The starting design was a 93-residue helical minibinder that lay with its third helix across the strands of a DUF2158 domain-containing protein from Burkholderiales. All structures and binding outcomes described here were model outputs rather than measurements.

Target sequence: MVKSAHIKGKVTYREGDGAHITIPLGPCEVEETAQDVTISWVDGETHGSTAIPIGDFKRYVSSRAIELVTTEPA

Starting binder sequence: SEARRLIAELERLTAETVMLLMRLRIKSAVRTFREAKATLERLRRVSSRELRRVAPGFYPFERSYARTVLRLRMMRDAARRAGGAAAALFPDD

Modelled complex:
Amino acid sequence: MVKSAHIKGKVTYREGDGAHITIPLGPCEVEETAQDVTISWVDGETHGSTAIPIGDFKRYVSSRAIELVTTEPA
Amino acid sequence: SEARRLIAELERLTAETVMLLMRLRIKSAVRTFREAKATLERLRRVSSRELRRVAPGFYPFERSYARTVLRLRMMRDAARRAGGAAAALFPDD
Repeated sequence: MVKSAHIKGKVTYREGDGAHITIPLGPCEVEETAQDVTISWVDGETHGSTAIPIGDFKRYVSSRAIELVTTEPA
Repeated sequence: SEARRLIAELERLTAETVMLLMRLRIKSAVRTFREAKATLERLRRVSSRELRRVAPGFYPFERSYARTVLRLRMMRDAARRAGGAAAALFPDD
């Protein structure tokens, strides 16, 4: 299930190379599975998706670097 | 359109890569992943305006690719911990 979220703090990932890339602040979409979470964003003319282990995602949510959009009636 | 065809191809290739990895067919999975990477590189050359027209939202076609990258990295790291030699089967990014 894809959920809406916001990047509020420093969230980084490795794009399979060892270089760390910082996800832009602002809105994103997250899709949680049993073992990983994908994070997708669009920032002006750029866009991207990355997957991180679920443990890393939980740490980011706990530190409020990622804030899930809580209930908002459709 | 070419963008739609590339998106479908990318989704097919990433799904196949994951299936091959789950079956531990590493050489086949890496070969298929290289095709997926090339397809994504071609998609990245399509203008943002065209991509928004054919795949509105946060570009869901990249999610399958992103998960495949994570799986490959985790398997390479596990192979390194297990002795190192098998890690050479996995791509460096």

Early in that helix, binder Ser48 hydrogen-bonded to the backbone of target Glu45, while binder Phe58 and Tyr59 covered a surface including target Pro27, Cys28, Val42 and His47. Binder Arg63 formed salt bridges with target Glu29 and Glu31. Further along, binder Arg67 rested on target Asp36 and Thr38, and binder Leu70 on target Asp36, Ala51, Ile52 and Pro53. Binder Arg73 and Arg76 lay near the like charge of target Arg14. All mutations below were made in the binder.

In the first trial, Arg63Ile gave a large loss in predicted affinity relative to the starting design. Arg63, in helix 3, had paired with target Glu29 and Glu31 and leaned on Thr38, whereas the variant could not be placed reliably. Isoleucine offers nothing to a carboxylate, suggesting that this acidic patch favored a positive charge.

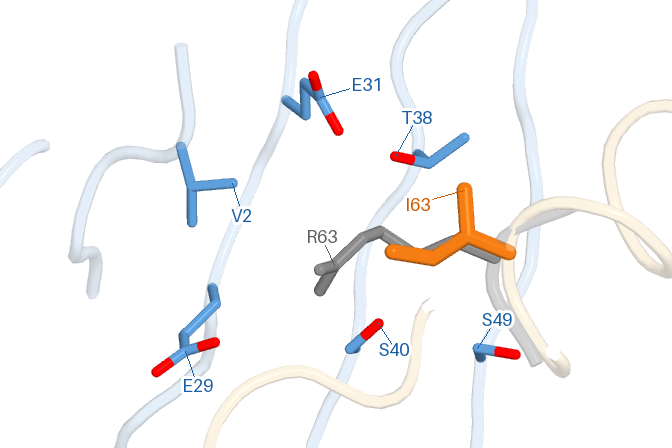
Arg63Ile near target Glu29, Glu31 and Thr38, with the old side chain in gray, the new one in orange and target residues in blue. The close-ups each come from a single predicted structure, whose polar contacts are dashed; the text goes by what most predictions agree on, which may be fewer bonds.

Arg63Asn + Leu70Phe + Asp93Tyr was predicted to be strongly destabilizing for binding, and again no dependable complex emerged. The mutations removed the charge facing target Glu29 and Glu31, enlarged the side chain on target Ala51, Ile52 and Pro53, and replaced the terminal residue that had met target Gly16. Their effects could not be separated.

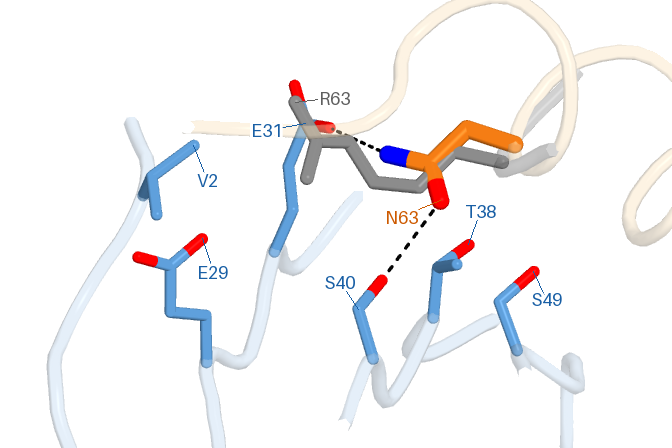
Arg63Asn beside target Glu29, Glu31 and Thr38.

With Met75Arg, the complex was expected to form about as readily as before. Neither side chain at this helix 3 position held a steady contact with the target, and only minor rearrangements appeared elsewhere. The starting design remained the best design so far.

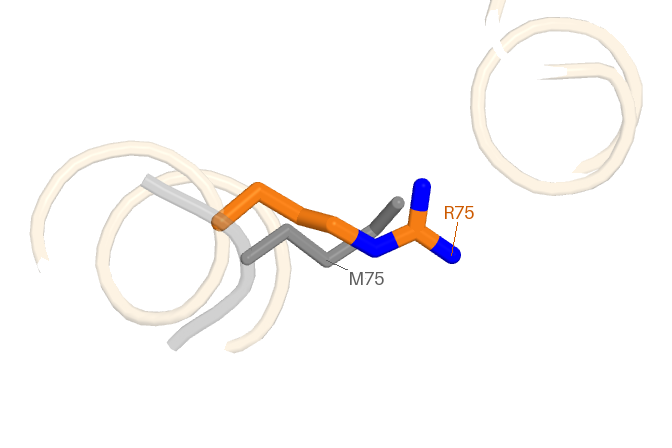
Met75Arg, with no target residue near enough to be drawn.

Phe58Leu + Arg63Gln + Arg67Leu sharply reduced predicted binding and left the binder's placement uncertain. Together, these helix 3 mutations took away an aromatic ring spread over target Pro27, Cys28 and their neighbors, and the positive charges near target Glu29, Glu31 and Asp36. Any of these losses could have contributed.

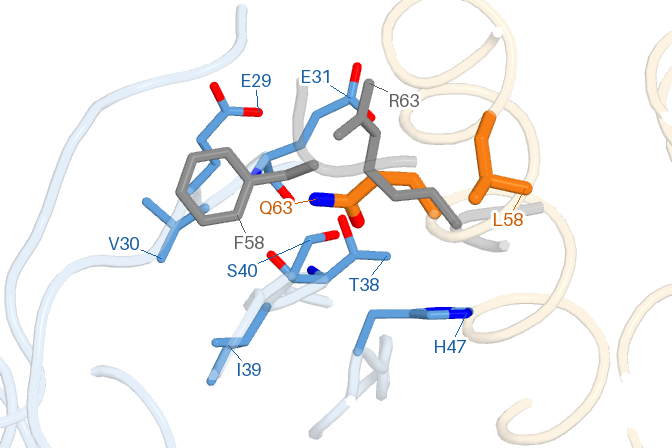
Phe58Leu + Arg63Gln, laid onto the earlier design's pose, near target Glu29, Glu31, Thr38 and Ser40.

Lys27Arg + Leu51Tyr + Met75Arg was computed to be strongly affinity-enhancing and became the best design so far. In helix 3, Leu51 had only grazed target His47, whereas Tyr51 hydrogen-bonded to the backbone of target Glu45. Positions 27 and 75 had no steady contact before or after.

The binder also shifted and brought helix 2 into play: its Val30 met target Gly16, its Arg34 paired with target Glu15, and its Lys37 bonded to the backbone of target His47. Binder Ser48 lost its bond to target Glu45, and binder Phe58 left target Pro27 and Cys28. Tyrosine's longer, polar side chain plausibly helped, but no variant isolated it.

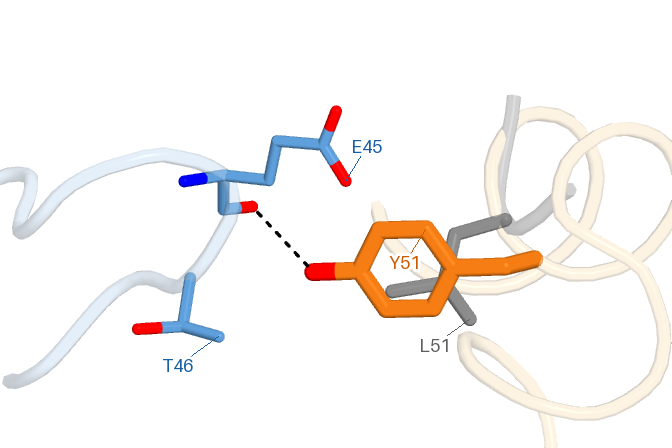
Leu51Tyr beside target Glu45 and Thr46, with the old binder laid onto the new pose.

After Arg67Asn, predicted affinity was on a par with the best design so far, and the mutation was not retained. In the shifted pose, Arg67 had formed salt bridges with target Glu31 and Asp36 and a hydrogen bond with Thr38. Asparagine gave up the charge but hydrogen-bonded to Asp36 and Thr38, suggesting that a neutral polar group could suffice.

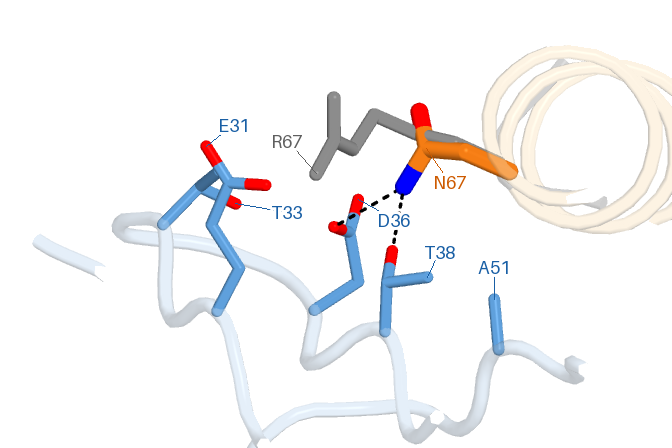
Arg67Asn among target Glu31, Asp36 and Thr38.

Leu24Gly + Arg42Ala + Leu70Asn was judged destabilizing for binding in the model. Asn70 still touched target Ala51 and Ile52 but lacked leucine's contacts with Asp36 and Pro53, and binder Val30 left target Gly16. A polar amide was probably a poorer cover for this largely nonpolar patch. Positions 24, in a loop, and 42, in helix 2, had no steady target contact but could have affected the fold.

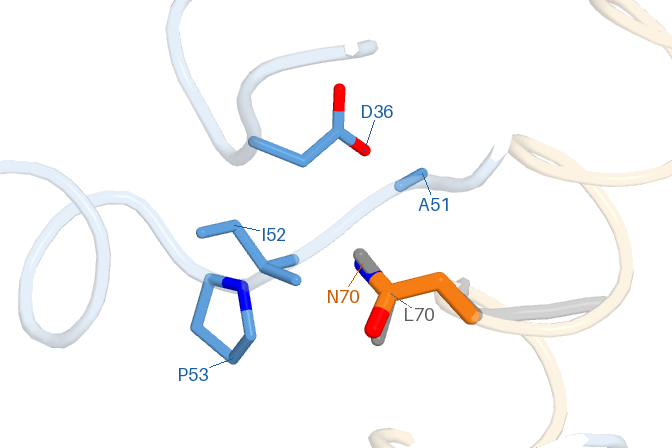
Leu70Asn against target Asp36, Ala51, Ile52 and Pro53.

With Ala66Ser + Arg67Asn + Leu70Ala, the complex was predicted to form far less readily, and no reliable arrangement was found. Arg67Asn had been tolerated alone, which pointed to the other mutations or to the combination. Serine added a hydroxyl where Ala66 had rested on target Thr50, and Ala70 lacked most of the side chain that had covered target Ala51, Ile52 and Pro53.

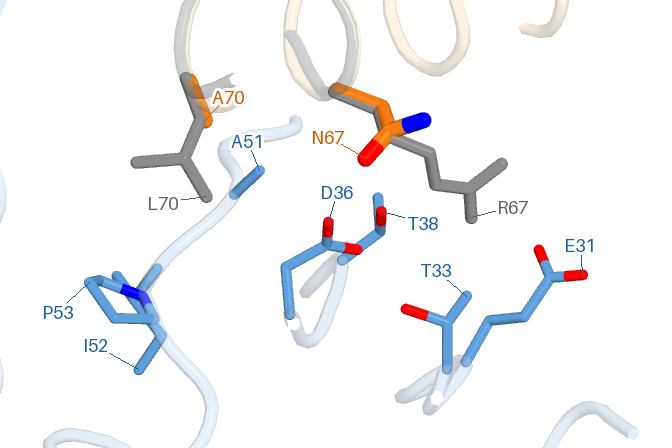
Arg67Asn + Leu70Ala, laid onto the earlier design's pose, near target Asp36, Thr38, Ala51 and Pro53.

Leu70Tyr left predicted binding essentially as it was and was not adopted. Tyrosine covered the same target residues as leucine, namely Asp36, Ala51, Ile52 and Pro53, while binder Ala66 added a contact with target Ser49. The site apparently had room for a ring but did not reward the extra bulk.

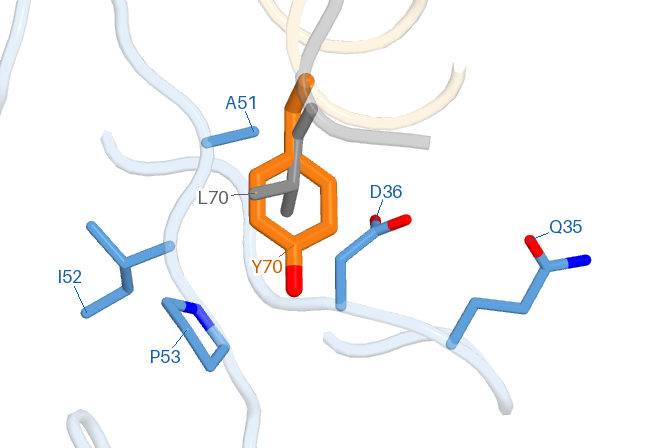
Leu70Tyr over target Asp36, Ala51, Ile52 and Pro53.

Tyr51Pro + Ala66Glu + Arg73Lys was classed as strongly affinity-reducing in the prediction, with no trustworthy pose. Proline removed the side chain that had bonded to target Glu45 and may have disturbed helix 3. Glutamate introduced bulk and charge where alanine had sat against target Thr50. Arg73 had only brushed target Arg14 and Gly16, so its conservative replacement seemed the least likely cause.

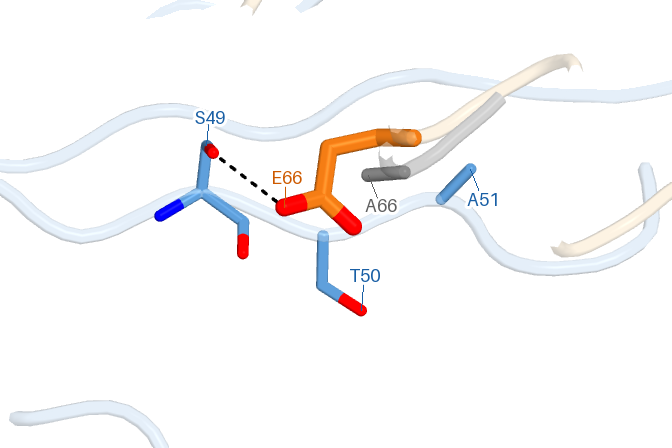
Ala66Glu next to target Ser49, Thr50 and Ala51.

After Ser47Asp, the binder showed a gain in predicted affinity, and this variant became the best design so far. Neither residue made steady contact with the target, so direct contacts did not explain the gain. Position 47 lay in the loop just before helix 3, and aspartate often stabilizes the start of a helix, which offered one possible reason.

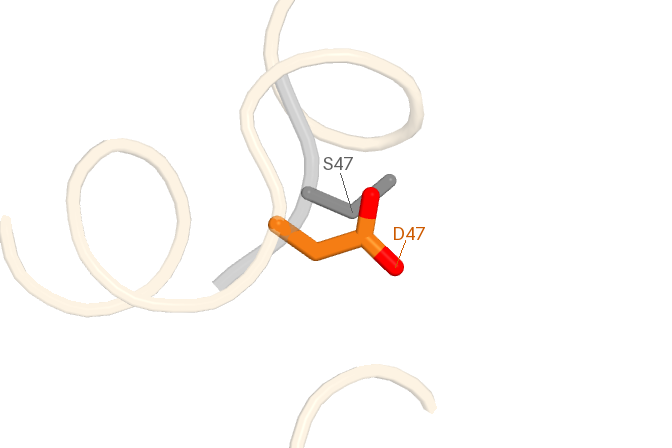
Ser47Asp, with no target residue within drawing range.

Arg52Gln + Arg67Lys + Arg73Glu was computed to be destabilizing for binding. In the best design so far, Arg73 bonded to the backbone of target Gly16 and paired with Asp17. Glu73 scarcely reached Gly16, and binder Arg76 also lost its salt bridge to target Asp17. Lys67 did not keep arginine's hydrogen bond to target Thr38, and position 52 had no steady contact. Either weakened site could have mattered, and any relief of repulsion from target Arg14 was evidently insufficient.

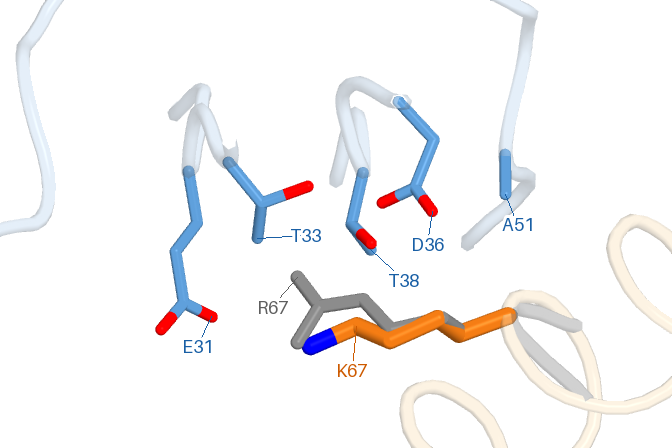
Arg67Lys near target Glu31, Asp36 and Thr38.

With Arg67Met, the modelled complex formed far less readily. Methionine still lay against target Asp36 but made no hydrogen bond to Thr38. Elsewhere, binder Arg73 lost its salt bridge to target Asp17, although binder Arg63 gained one to target Glu31. Since asparagine had kept the Thr38 bond and been tolerated, hydrogen bonding appeared more important at position 67 than length or charge.

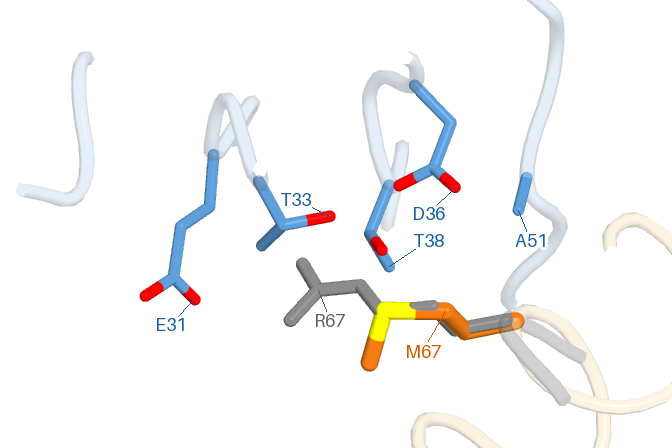
Arg67Met near target Glu31, Asp36 and Thr38.

Arg34Pro + Arg63Asn + Leu70Phe greatly reduced predicted binding. Proline abolished the salt bridge with target Glu15 and probably strained helix 2, whose Val30 also left Glu15. Binder Arg76 lost its pairing with target Asp17. Asn63 exchanged contact with target Thr38 for a hydrogen bond to Ser49, while Phe70 kept leucine's partners. The changes at 34 and 63 were therefore the likelier causes, although neither was tested alone.

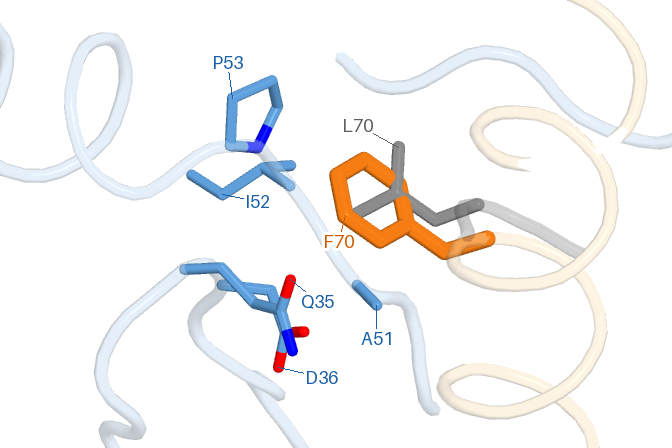
Leu70Phe over target Asp36, Ala51, Ile52 and Pro53.

Arg71Pro was predicted to be strongly affinity-reducing. Arg71 had formed a salt bridge with target Asp36, which proline hardly touched. Proline also lacks the backbone hydrogen donor that a helix needs, and nearby binder Arg73 lost its contacts with target Gly16 and Asp17. The result probably reflected distortion of helix 3 as well as the missing charge.

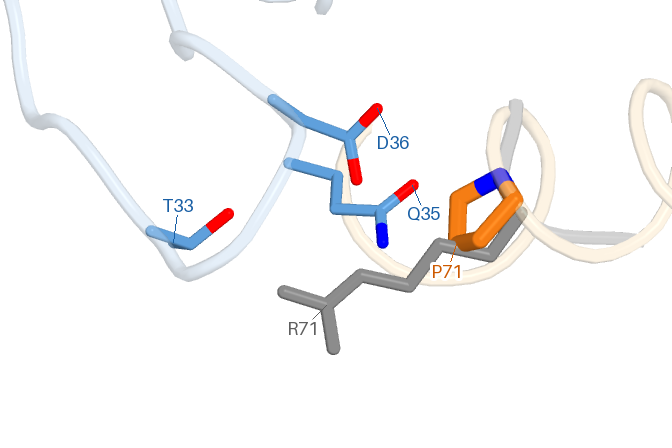
Arg71Pro near target Thr33, Gln35 and Asp36.

After Lys37Arg, predicted affinity stayed about level with the best design so far, which was kept. Lys37, in helix 2, had hydrogen-bonded to the backbone of target His47, whereas arginine formed a salt bridge with target Glu15. One polar interaction seemed to have been traded for another of similar value.

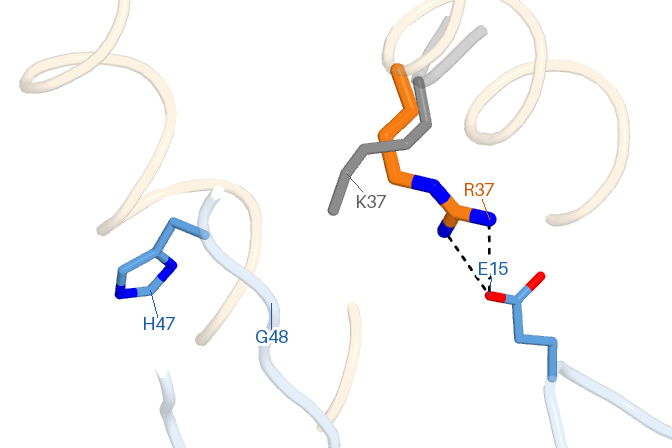
Lys37Arg near target Glu15, His47 and Gly48.

Tyr51Trp + Glu62Arg + Arg71Tyr was destabilizing for binding in the prediction. Trp51 rested on target Glu45 without tyrosine's hydrogen bond, and Tyr71 lost the salt bridge to target Asp36. Arg62 kept glutamate's contacts with target Gly48 and Ser49 and added a bond to the Ser49 backbone. Binder Lys37 replaced Arg34 as the partner of target Glu15, and binder Arg76 left target Asp17. The lost polar contacts plausibly outweighed the new ones, but no single mutation could be blamed.

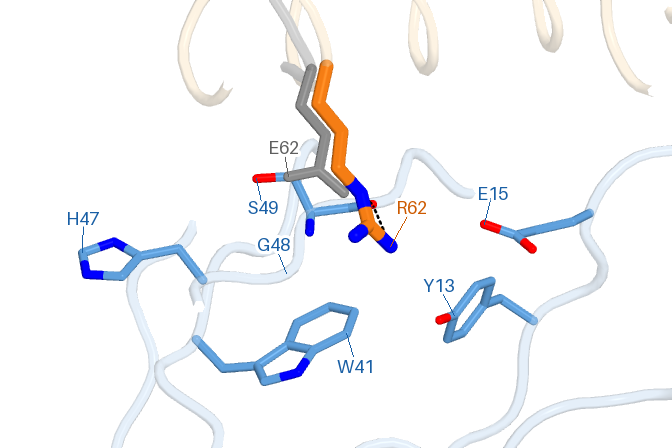
Glu62Arg near target His47, Gly48 and Ser49.

With Arg63Lys, the complex was expected to form about as readily, and the mutation was not carried forward. Lysine preserved the contact with target Thr38 and added a salt bridge to Glu31. Set against the earlier isoleucine result, this suggested that either long, basic side chain suited position 63.

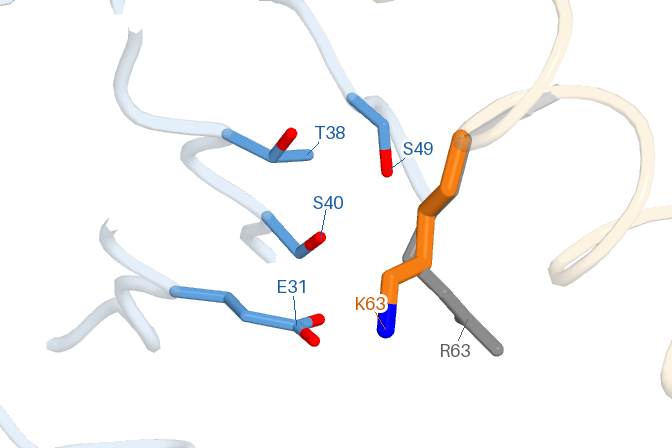
Arg63Lys beside target Glu31 and Thr38.

The best design overall carried Lys27Arg + Ser47Asp + Leu51Tyr + Met75Arg. It was predicted to bind far better than the starting design, through a confidently modelled interface involving helices 2 and 3.

Final binder sequence: SEARRLIAELERLTAETVMLLMRLRIRSAVRTFREAKATLERLRRVDSREYRRVAPGFYPFERSYARTVLRLRMRRDAARRAGGAAAALFPDD

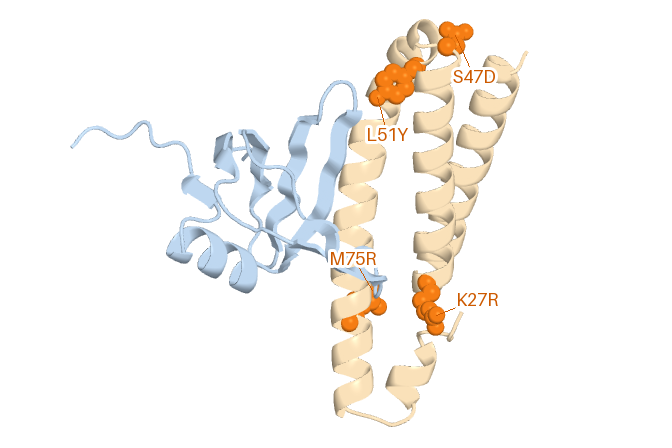
The whole final complex, with the target in pale blue, the binder in pale orange and side chains that differ from the start as orange spheres.

Along helix 3, the predictions favored a long basic residue at binder position 63, near target Glu31 and Thr38, and a side chain at 67 that hydrogen-bonded to target Thr38, either arginine or asparagine. Position 70 accepted leucine or tyrosine over target Ala51, Ile52 and Pro53. Combined mutations gave less direct support for a small residue at 66 against target Thr50 and for tyrosine at 51, bonded to the backbone of target Glu45.

Around this core, the favored design met the target's acidic residues with arginines: binder Arg34 at Glu15, Arg71 at Asp36, and Arg73 and Arg76 at Asp17. Lysine or arginine served at binder position 37, and aspartate was preferred to serine at 47, away from the interface. The predictions argued against nonpolar side chains at 63 or 67 and against proline within the contacting helices. Less certainly, they also disfavored alanine or asparagine at 70 and a negative charge at 66 or 73.